A helical minibinder against a DjlA N-terminal domain

A lysine flanked by an aspartate marked one end of the site, offering opposite charges side by side next to a stretch of nonpolar helical surface. It belonged to the target, a co-chaperone DjlA N-terminal domain-containing protein from Crocinitomicaceae. The structures and outcomes described here were all predicted by computation, and none was tested experimentally.

Target sequence: MDNRQNLYYALGIFAYAVAKADGTVQLEEKNELHKIVQEEIDHDMDFTYVEIIFKILQKDKAGFEEVHQWALDALEKGKYYLTEKIKAQFVTVLKRVADAFPPKEQAEHDLINTLIREINDFKVNMTIE

Starting binder, 63 residues: SKEEIKKRVRIIKRKMYWALFGILNEFLKRNPDKEKWKEKIAEFDKGLDIVEKLVDEALKAID

The two are predicted to dock like this:
Amino acid sequence: MDNRQNLYYALGIFAYAVAKADGTVQLEEKNELHKIVQEEIDHDMDFTYVEIIFKILQKDKAGFEEVHQWALDALEKGKYYLTEKIKAQFVTVLKRVADAFPPKEQAEHDLINTLIREINDFKVNMTIE
Amino acid sequence: SKEEIKKRVRIIKRKMYWALFGILNEFLKRNPDKEKWKEKIAEFDKGLDIVEKLVDEALKAID
């Protein structure tokens, strides 16, 4: 349970980073993010973790560098529950967020691609422990 | 300096947000009943707003 929560906190942090890449996160963008996460994440408890962390990041107005590091730390904490299916769900969410809030600069595109690559490259243990 | 004091206030704000998160997270872990979650999440949201307003007032007072 605790480590699984960290996976979905990581998703919320990654999604915030992608939405933040074009500057500010506004109400319309929050509603679209909510819809995307709800459609891709079927289990209501997992969805709730994503929403909670996103609310904190909005209130904190956290900068990209901190958010990026927090996302990696959360992913590491949840790694024992990470599967290839969950990685694919995360990547799909981030790609849809990027499509909904397209970055305007090449550097922002590169940051988003880096986030997606980091999730795809994250080692998934199929070992039961 | 004013800027150093403001920086410390913003760090405190972040710590308060994460403390509220920790309290909520413990509740969610112990109560896997989604109906009970709605009221606690609403309390959490109000807490975030209160912290934000108190901190914004403190920052303005430093100016």
């Amino acid at each position: 349970m605790d480590n699984r929560q960290n996976l979905y906190y990581a998703l919320g942090i990654f999604a915030y980073a992608v939405a933040k890449a074009d500057g500010t996160v506004q109400l319309e963008e929050k509603n679209e993010l909510h819809k995307i996460v709800q459609e891709e994440i079927d289990h209501d408890m997992d969805f709730t973790y994503v929403e909670i962390i996103f609310k904190i990041l909005q209130k904190d107005k956290a900068g990209f560098e901190e958010v990026h590091q927090w996302a990696l730390d959360a992913l590491e904490k949840g790694k024992y529950y990470l599967t290839e299916k969950i990685k694919a769900q995360f990547v799909t969410v981030l790609k849809r967020v990027a499509d909904a809030f397209p970055p305007k600069e090449q550097a922002e595109h590169d940051l988003i691609n880096t986030l997606i690559r980091e999730i795809n490259d994250f080692k998934v243990n199929m070992t039961i422990e | 300096s004013k800027e150093e004091i403001k920086k410390r206030v913003r760090i405190i704000k972040r710590k308060m947000y994460w403390a509220l998160f920790g309290i909520l997270n413990e509740f969610l872990k112990r109560n896997p009943d989604k109906e009970k979650w709605k009221e606690k999440i609403a309390e959490f949201d109000k807490g975030l707003d209160i912290v934000e307003k108190l901190v914004d007032e403190a920052l303005k007072a430093i100016d």

The binder laid two helices across the site. From the first, Arg14 paired with target Asp60 and Glu66, while Trp18, Phe21 and Leu24 covered a patch formed by target Ile52, Ile53 and Ile56. From the second, Asp49 and Glu52 paired with the lysine, target Lys59, and Asp45 paired with target Lys55. Each trial mutated the incumbent, the best binder so far, and was compared with it.

In trial 1, the predicted outcome of Asn25→Asp with Leu28→Asn was a large improvement in engagement of the target. Both positions lay on the first helix, where Asn25 had only grazed the target and Leu28 had rested against target Tyr49. Both new side chains hydrogen-bonded to that tyrosine, and binder Trp37 gained a hydrogen bond to target Thr48. Polar partners seemed to suit the tyrosine, although the credit could not be divided between the mutations. This variant became the incumbent.

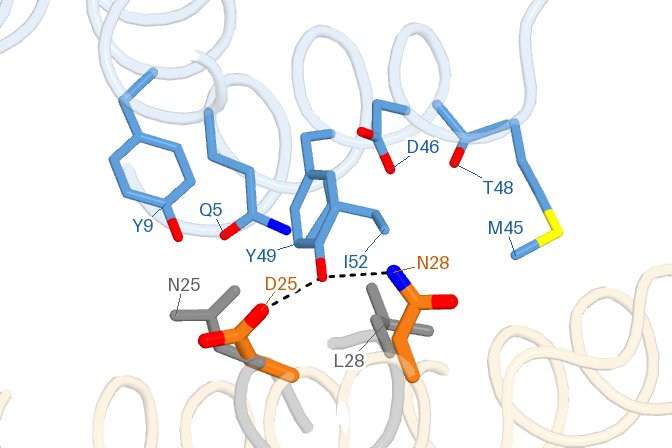
Asn25→Asp and Leu28→Asn near target Tyr49, with old side chains in gray, new ones in orange and target residues in blue. Only one of the repeated predictions is pictured each time, with dashes for its possible hydrogen bonds; the description keeps to bonds found in a majority of the models.

In trial 2, Tyr17→His made for a much worse predicted binder. Tyrosine had lain against target Lys59 and Asp60 from the first helix. Histidine kept the lysine contact and hydrogen-bonded to the aspartate, but binder Arg14 lost its salt bridge to that same aspartate. The new bond may have come at the expense of a more valuable one.

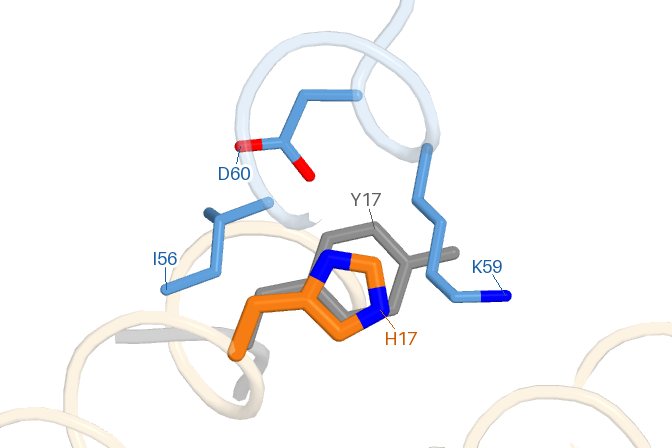
Tyr17→His beside target Ile56, Lys59 and Asp60.

Under trial 3's Phe21→Val and Ile41→His, predicted affinity fell sharply. Phe21 had spanned target Tyr9, Tyr49, Ile52, Ile53 and Ile56, whereas the short valine reached only Tyr9 and Ile56. On the second helix, His41 kept the isoleucine's contact with target Thr48 but lost Ile52. Either change, or both, probably left the nonpolar patch poorly covered.

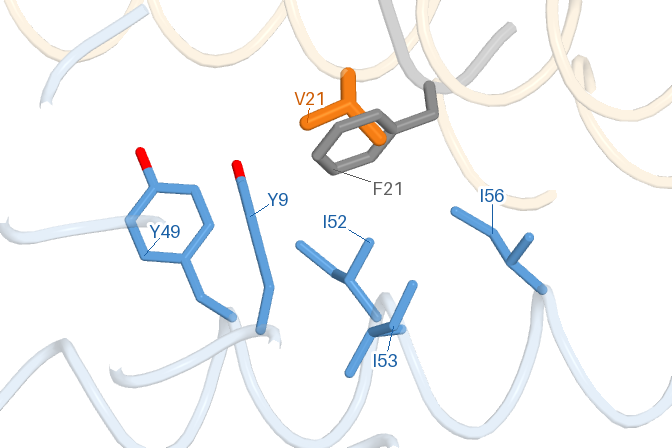
Phe21→Val among target Tyr9, Tyr49, Ile52, Ile53 and Ile56.

When trial 4 introduced Lys34→Gly and Phe44→Met into the second helix, binding was predicted to weaken greatly. Lys34 had touched target Met45, and Phe44 had covered target Ile52 and Ile56. The variant could not be placed reliably on the target, so its contacts were unknown. Glycine may have loosened the helix, or flexible methionine may have been a poor substitute for the ring.

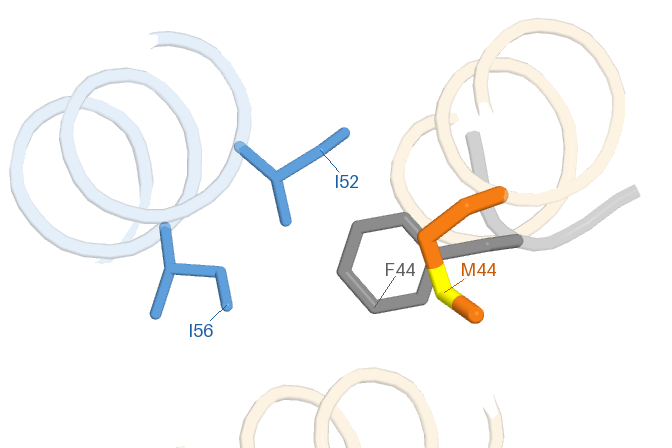
Phe44→Met beside target Ile52 and Ile56.

The outcome of Asn28→Arg in trial 5 was a predicted improvement. Arginine gave up the hydrogen bond to target Tyr49, but lay along that residue and target Met45 and formed a salt bridge with target Asp46. Its long stem and charged tip apparently matched a surface that was both nonpolar and acidic. The variant became the incumbent.

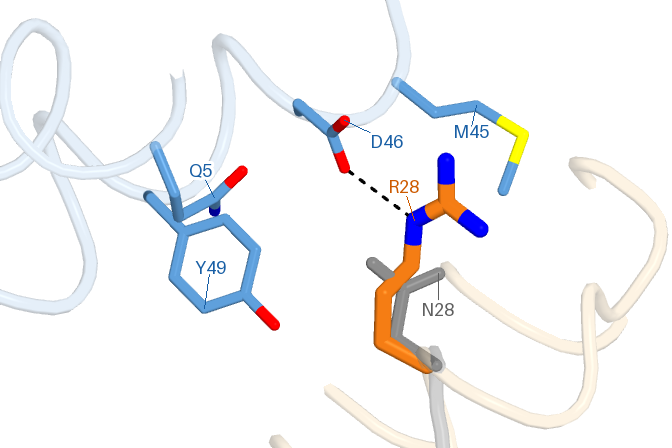
Asn28→Arg near target Met45, Asp46 and Tyr49.

Arg14→Tyr, in trial 6, gave a far worse binder in the model. Arginine had formed salt bridges with target Asp60 and Glu66, which a neutral tyrosine could not do. No dependable binding arrangement emerged, suggesting that these charge pairs helped to locate the binder.

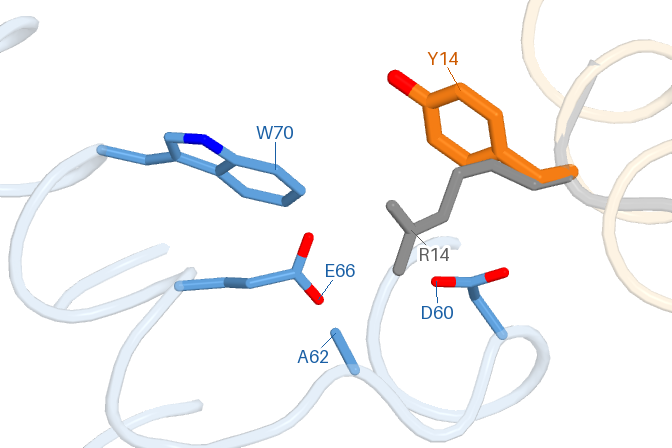
Arg14→Tyr near target Asp60, Glu66 and Trp70, with the variant laid onto the earlier design's pose.

With Asp33→Met in trial 7, computed affinity went down. This loop aspartate had only brushed target Met45, and methionine found no lasting partner. Binder Lys34 gained a salt bridge to target Asp46, but both it and binder Trp37 left Met45. The effect may have been indirect, through the shape of the loop.

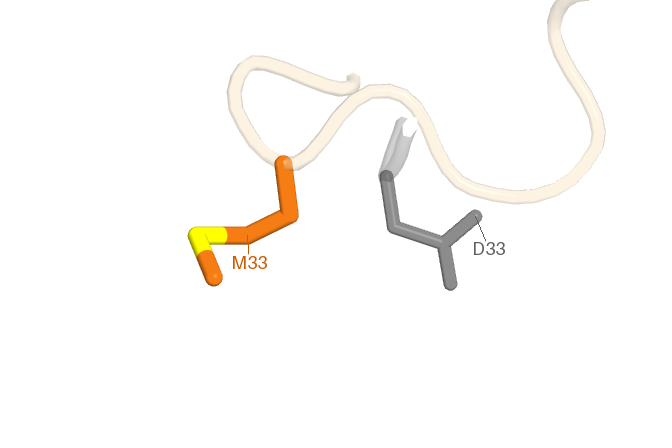
Asp33→Met, with no target residue close enough to be drawn.

Once Arg28→Trp and Pro32→Lys were introduced in trial 8, binding was expected to weaken. Tryptophan still lay against target Met45 and Tyr49, but offered target Asp46 a hydrogen bond in place of a salt bridge. Lys32, in the loop, lost the proline's faint contact with Met45. The missing charge pair or a more flexible loop could have been responsible.

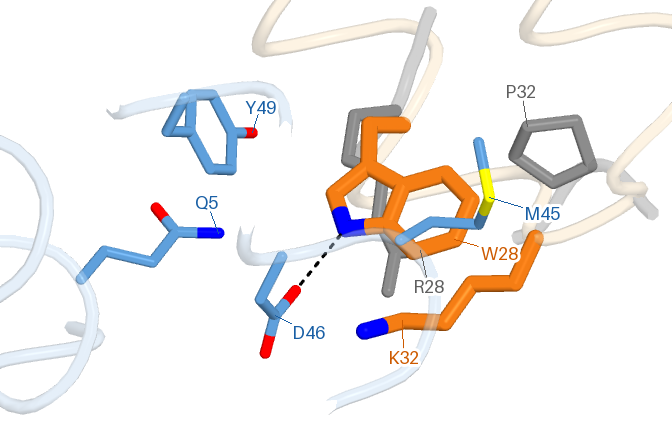
Arg28→Trp and Pro32→Lys, with target Met45, Asp46 and Tyr49.

For Arg14→Tyr with Arg28→Phe in trial 9, the predicted outcome was a large loss. Tyr14 rested on target Trp70 and Phe28 on target Thr48, Tyr49 and Ile52, but the salt bridges of both arginines were gone. The rings evidently did not compensate. Since Arg14→Tyr had been very costly alone, the share due to Phe28 was unclear.

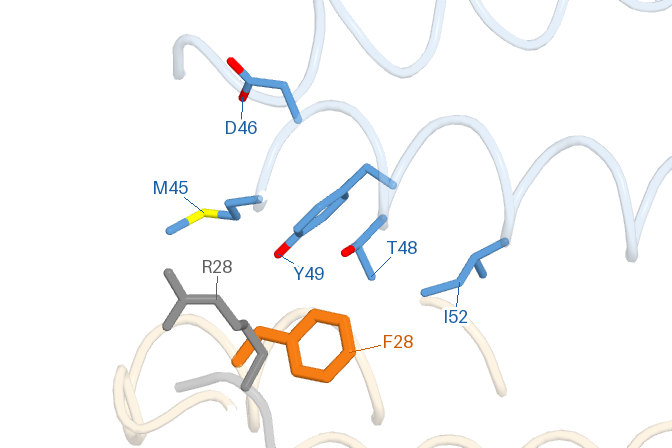
Arg28→Phe among target Met45, Asp46, Thr48, Tyr49 and Ile52.

In trial 10, Arg28→Asn and Asp45→Gln made for a considerably poorer predicted binder. Asn28 scarcely reached target Tyr49, and Gln45, on the second helix, scarcely reached target Lys55. The salt bridges to target Asp46 and Lys55 both disappeared. Trial 5 had already favored arginine over asparagine, and neutralizing binder Asp45 may have added to the cost.

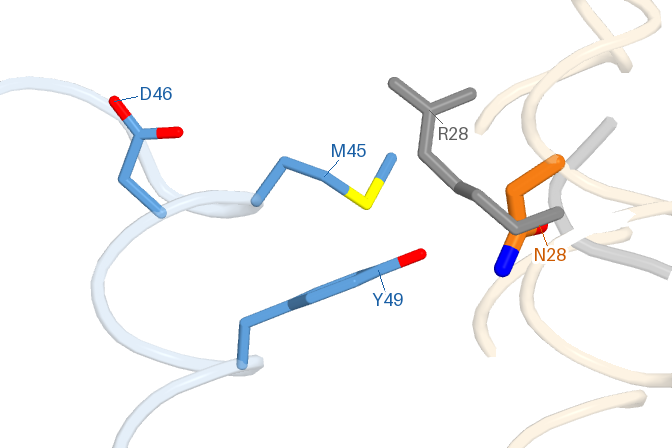
Arg28→Asn near target Met45, Asp46 and Tyr49.

Under Trp37→Gln in trial 11, modelled affinity declined. From the second helix, tryptophan had packed against target Met45 and Tyr49 while hydrogen-bonding to target Thr48 and the Met45 backbone. Glutamine held none of these contacts, and neighboring binder residues lost packing too. Hydrogen-bonding capacity without the broad ring seemed insufficient here.

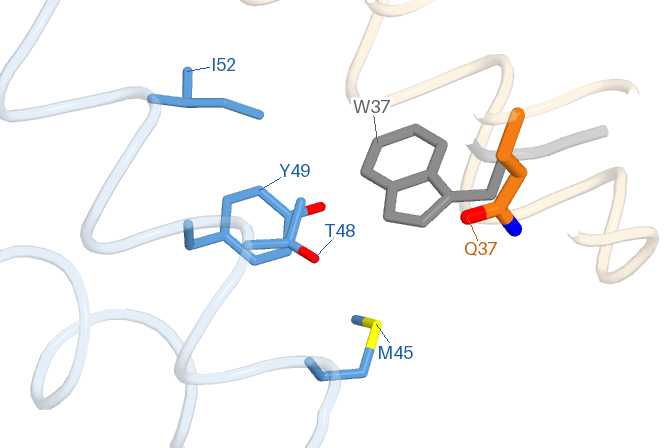
Trp37→Gln beside target Met45, Thr48, Tyr49 and Ile52.

With Ile11→Leu and Lys13→Arg introduced into the first helix in trial 12, binding was predicted to become much weaker. Position 11 had no stable target contact before or after, and position 13 stayed at the fringe of target Lys59, with arginine also grazing Asp60. Binder Lys34 and Trp37 lost contact with target Met45, but the contacts did not explain so large an effect.

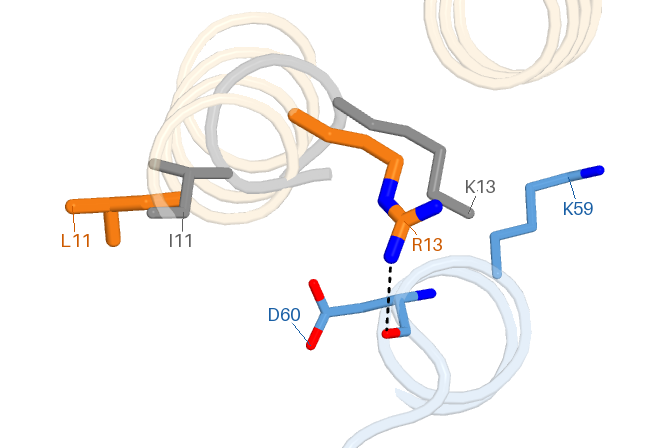
Lys13→Arg and Ile11→Leu, with target Lys59 and Asp60.

The computed outcome of Glu52→Arg in trial 13 was a large loss. The glutamate, on the second helix, had formed a salt bridge with target Lys59. Arginine still touched the lysine but brought a positive charge close to it, probably turning attraction into repulsion.

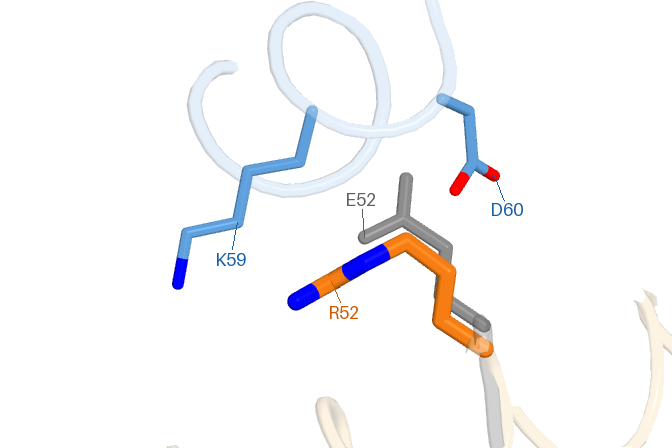
Glu52→Arg near target Lys59 and Asp60, with the old binder laid onto the new pose.

Ile41→Lys with Glu52→Asn, in trial 14, yielded a far worse predicted binder. Lys41 kept contact with target Ile52 but lost Thr48 and put its charge near target Lys55. Asn52 no longer engaged target Lys59. Added repulsion and lost attraction were both plausible causes.

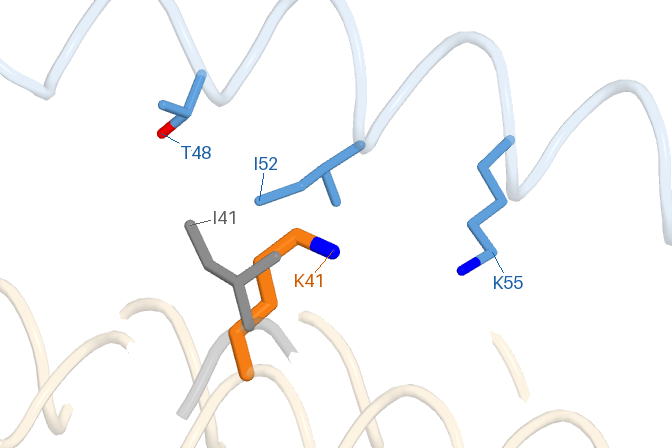
Ile41→Lys beside target Thr48, Ile52 and Lys55.

Under Tyr17→Leu in trial 15, predicted affinity went up. Leucine lay against target Lys59 and Asp60 just as tyrosine had, so the contacts alone did not explain the gain. Taken with the histidine result, it suggested that a compact nonpolar residue could cover this spot without disturbing the nearby salt bridges. The variant became the incumbent.

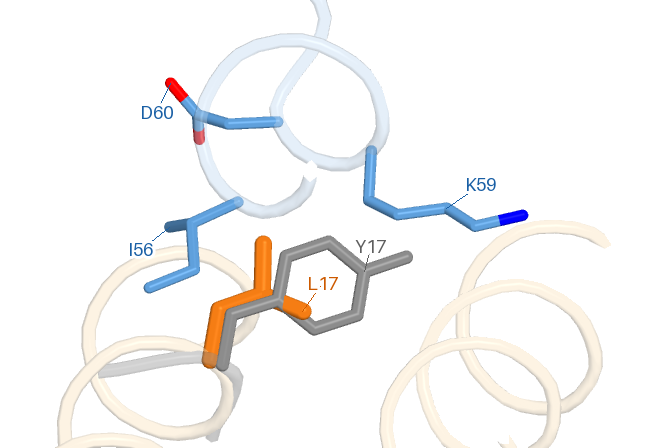
Tyr17→Leu beside target Ile56, Lys59 and Asp60.

When Phe44→Leu and Asp49→Arg were introduced in trial 16, binding was expected to weaken greatly. Phe44 had covered target Ile52 and Ile56, and Asp49 had paired with target Lys59. The model found no trustworthy placement for the variant. Reduced nonpolar bulk, a reversed charge facing the lysine, or both may have been the cause.

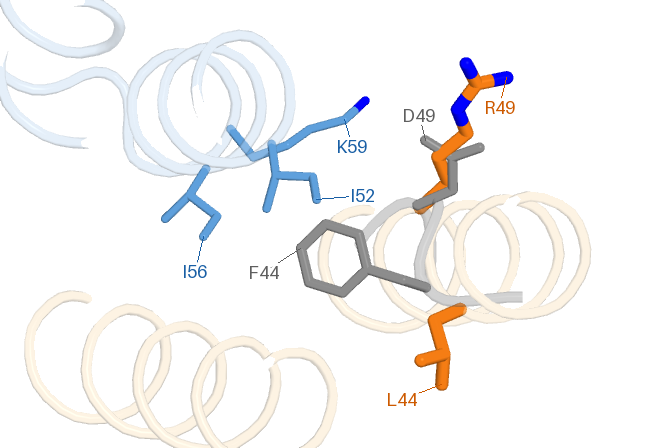
Asp49→Arg and Phe44→Leu near target Ile52, Ile56 and Lys59, with the variant laid onto the earlier design's pose.

The best design overall came from trial 15 and differed from the start by Tyr17→Leu, Asn25→Asp and Leu28→Arg. It was predicted to bind far better than the starting binder, with a confidently modelled interface.

Final binder: SKEEIKKRVRIIKRKMLWALFGILDEFRKRNPDKEKWKEKIAEFDKGLDIVEKLVDEALKAID

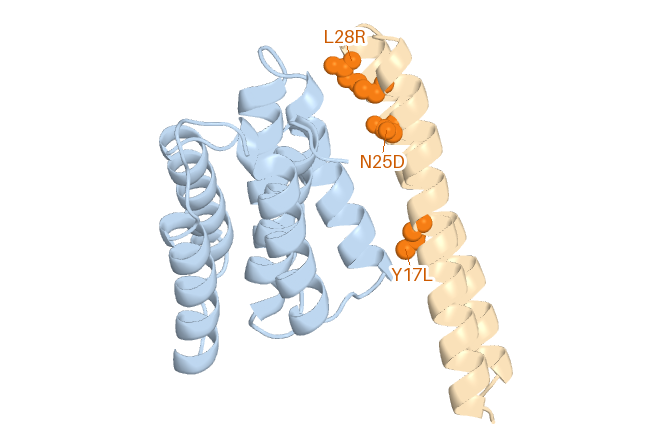
The whole final complex, with the target in pale blue, the binder in pale orange and side chains that differ from the start as orange spheres.

The predictions favored a nonpolar center bordered by matched charges. Target Ile52, Ile53 and Ile56 were covered by binder Trp18, Phe21, Leu24, Ile41 and Phe44, although the case for keeping the last two and Phe21 rested on paired mutations. Around target Met45, Thr48 and Tyr49, the favored arrangement was a broad, hydrogen-bonding tryptophan at binder position 37, with Asp25 bonding to the tyrosine. Beside target Lys59 and Asp60, leucine at binder position 17 was preferred to tyrosine or histidine.

At the border, the predictions favored binder Arg14 facing target Asp60 and Glu66, binder Arg28 reaching target Asp46, and acids at binder positions 45, 49 and 52 facing target Lys55 and Lys59, with the clearest evidence at 14, 28 and 52. They disfavored positive charge near those lysines, rings in place of the arginines, and smaller or polar residues over the nonpolar center. Even changes in the binder's loop or at the fringe of the interface could carry a predicted cost.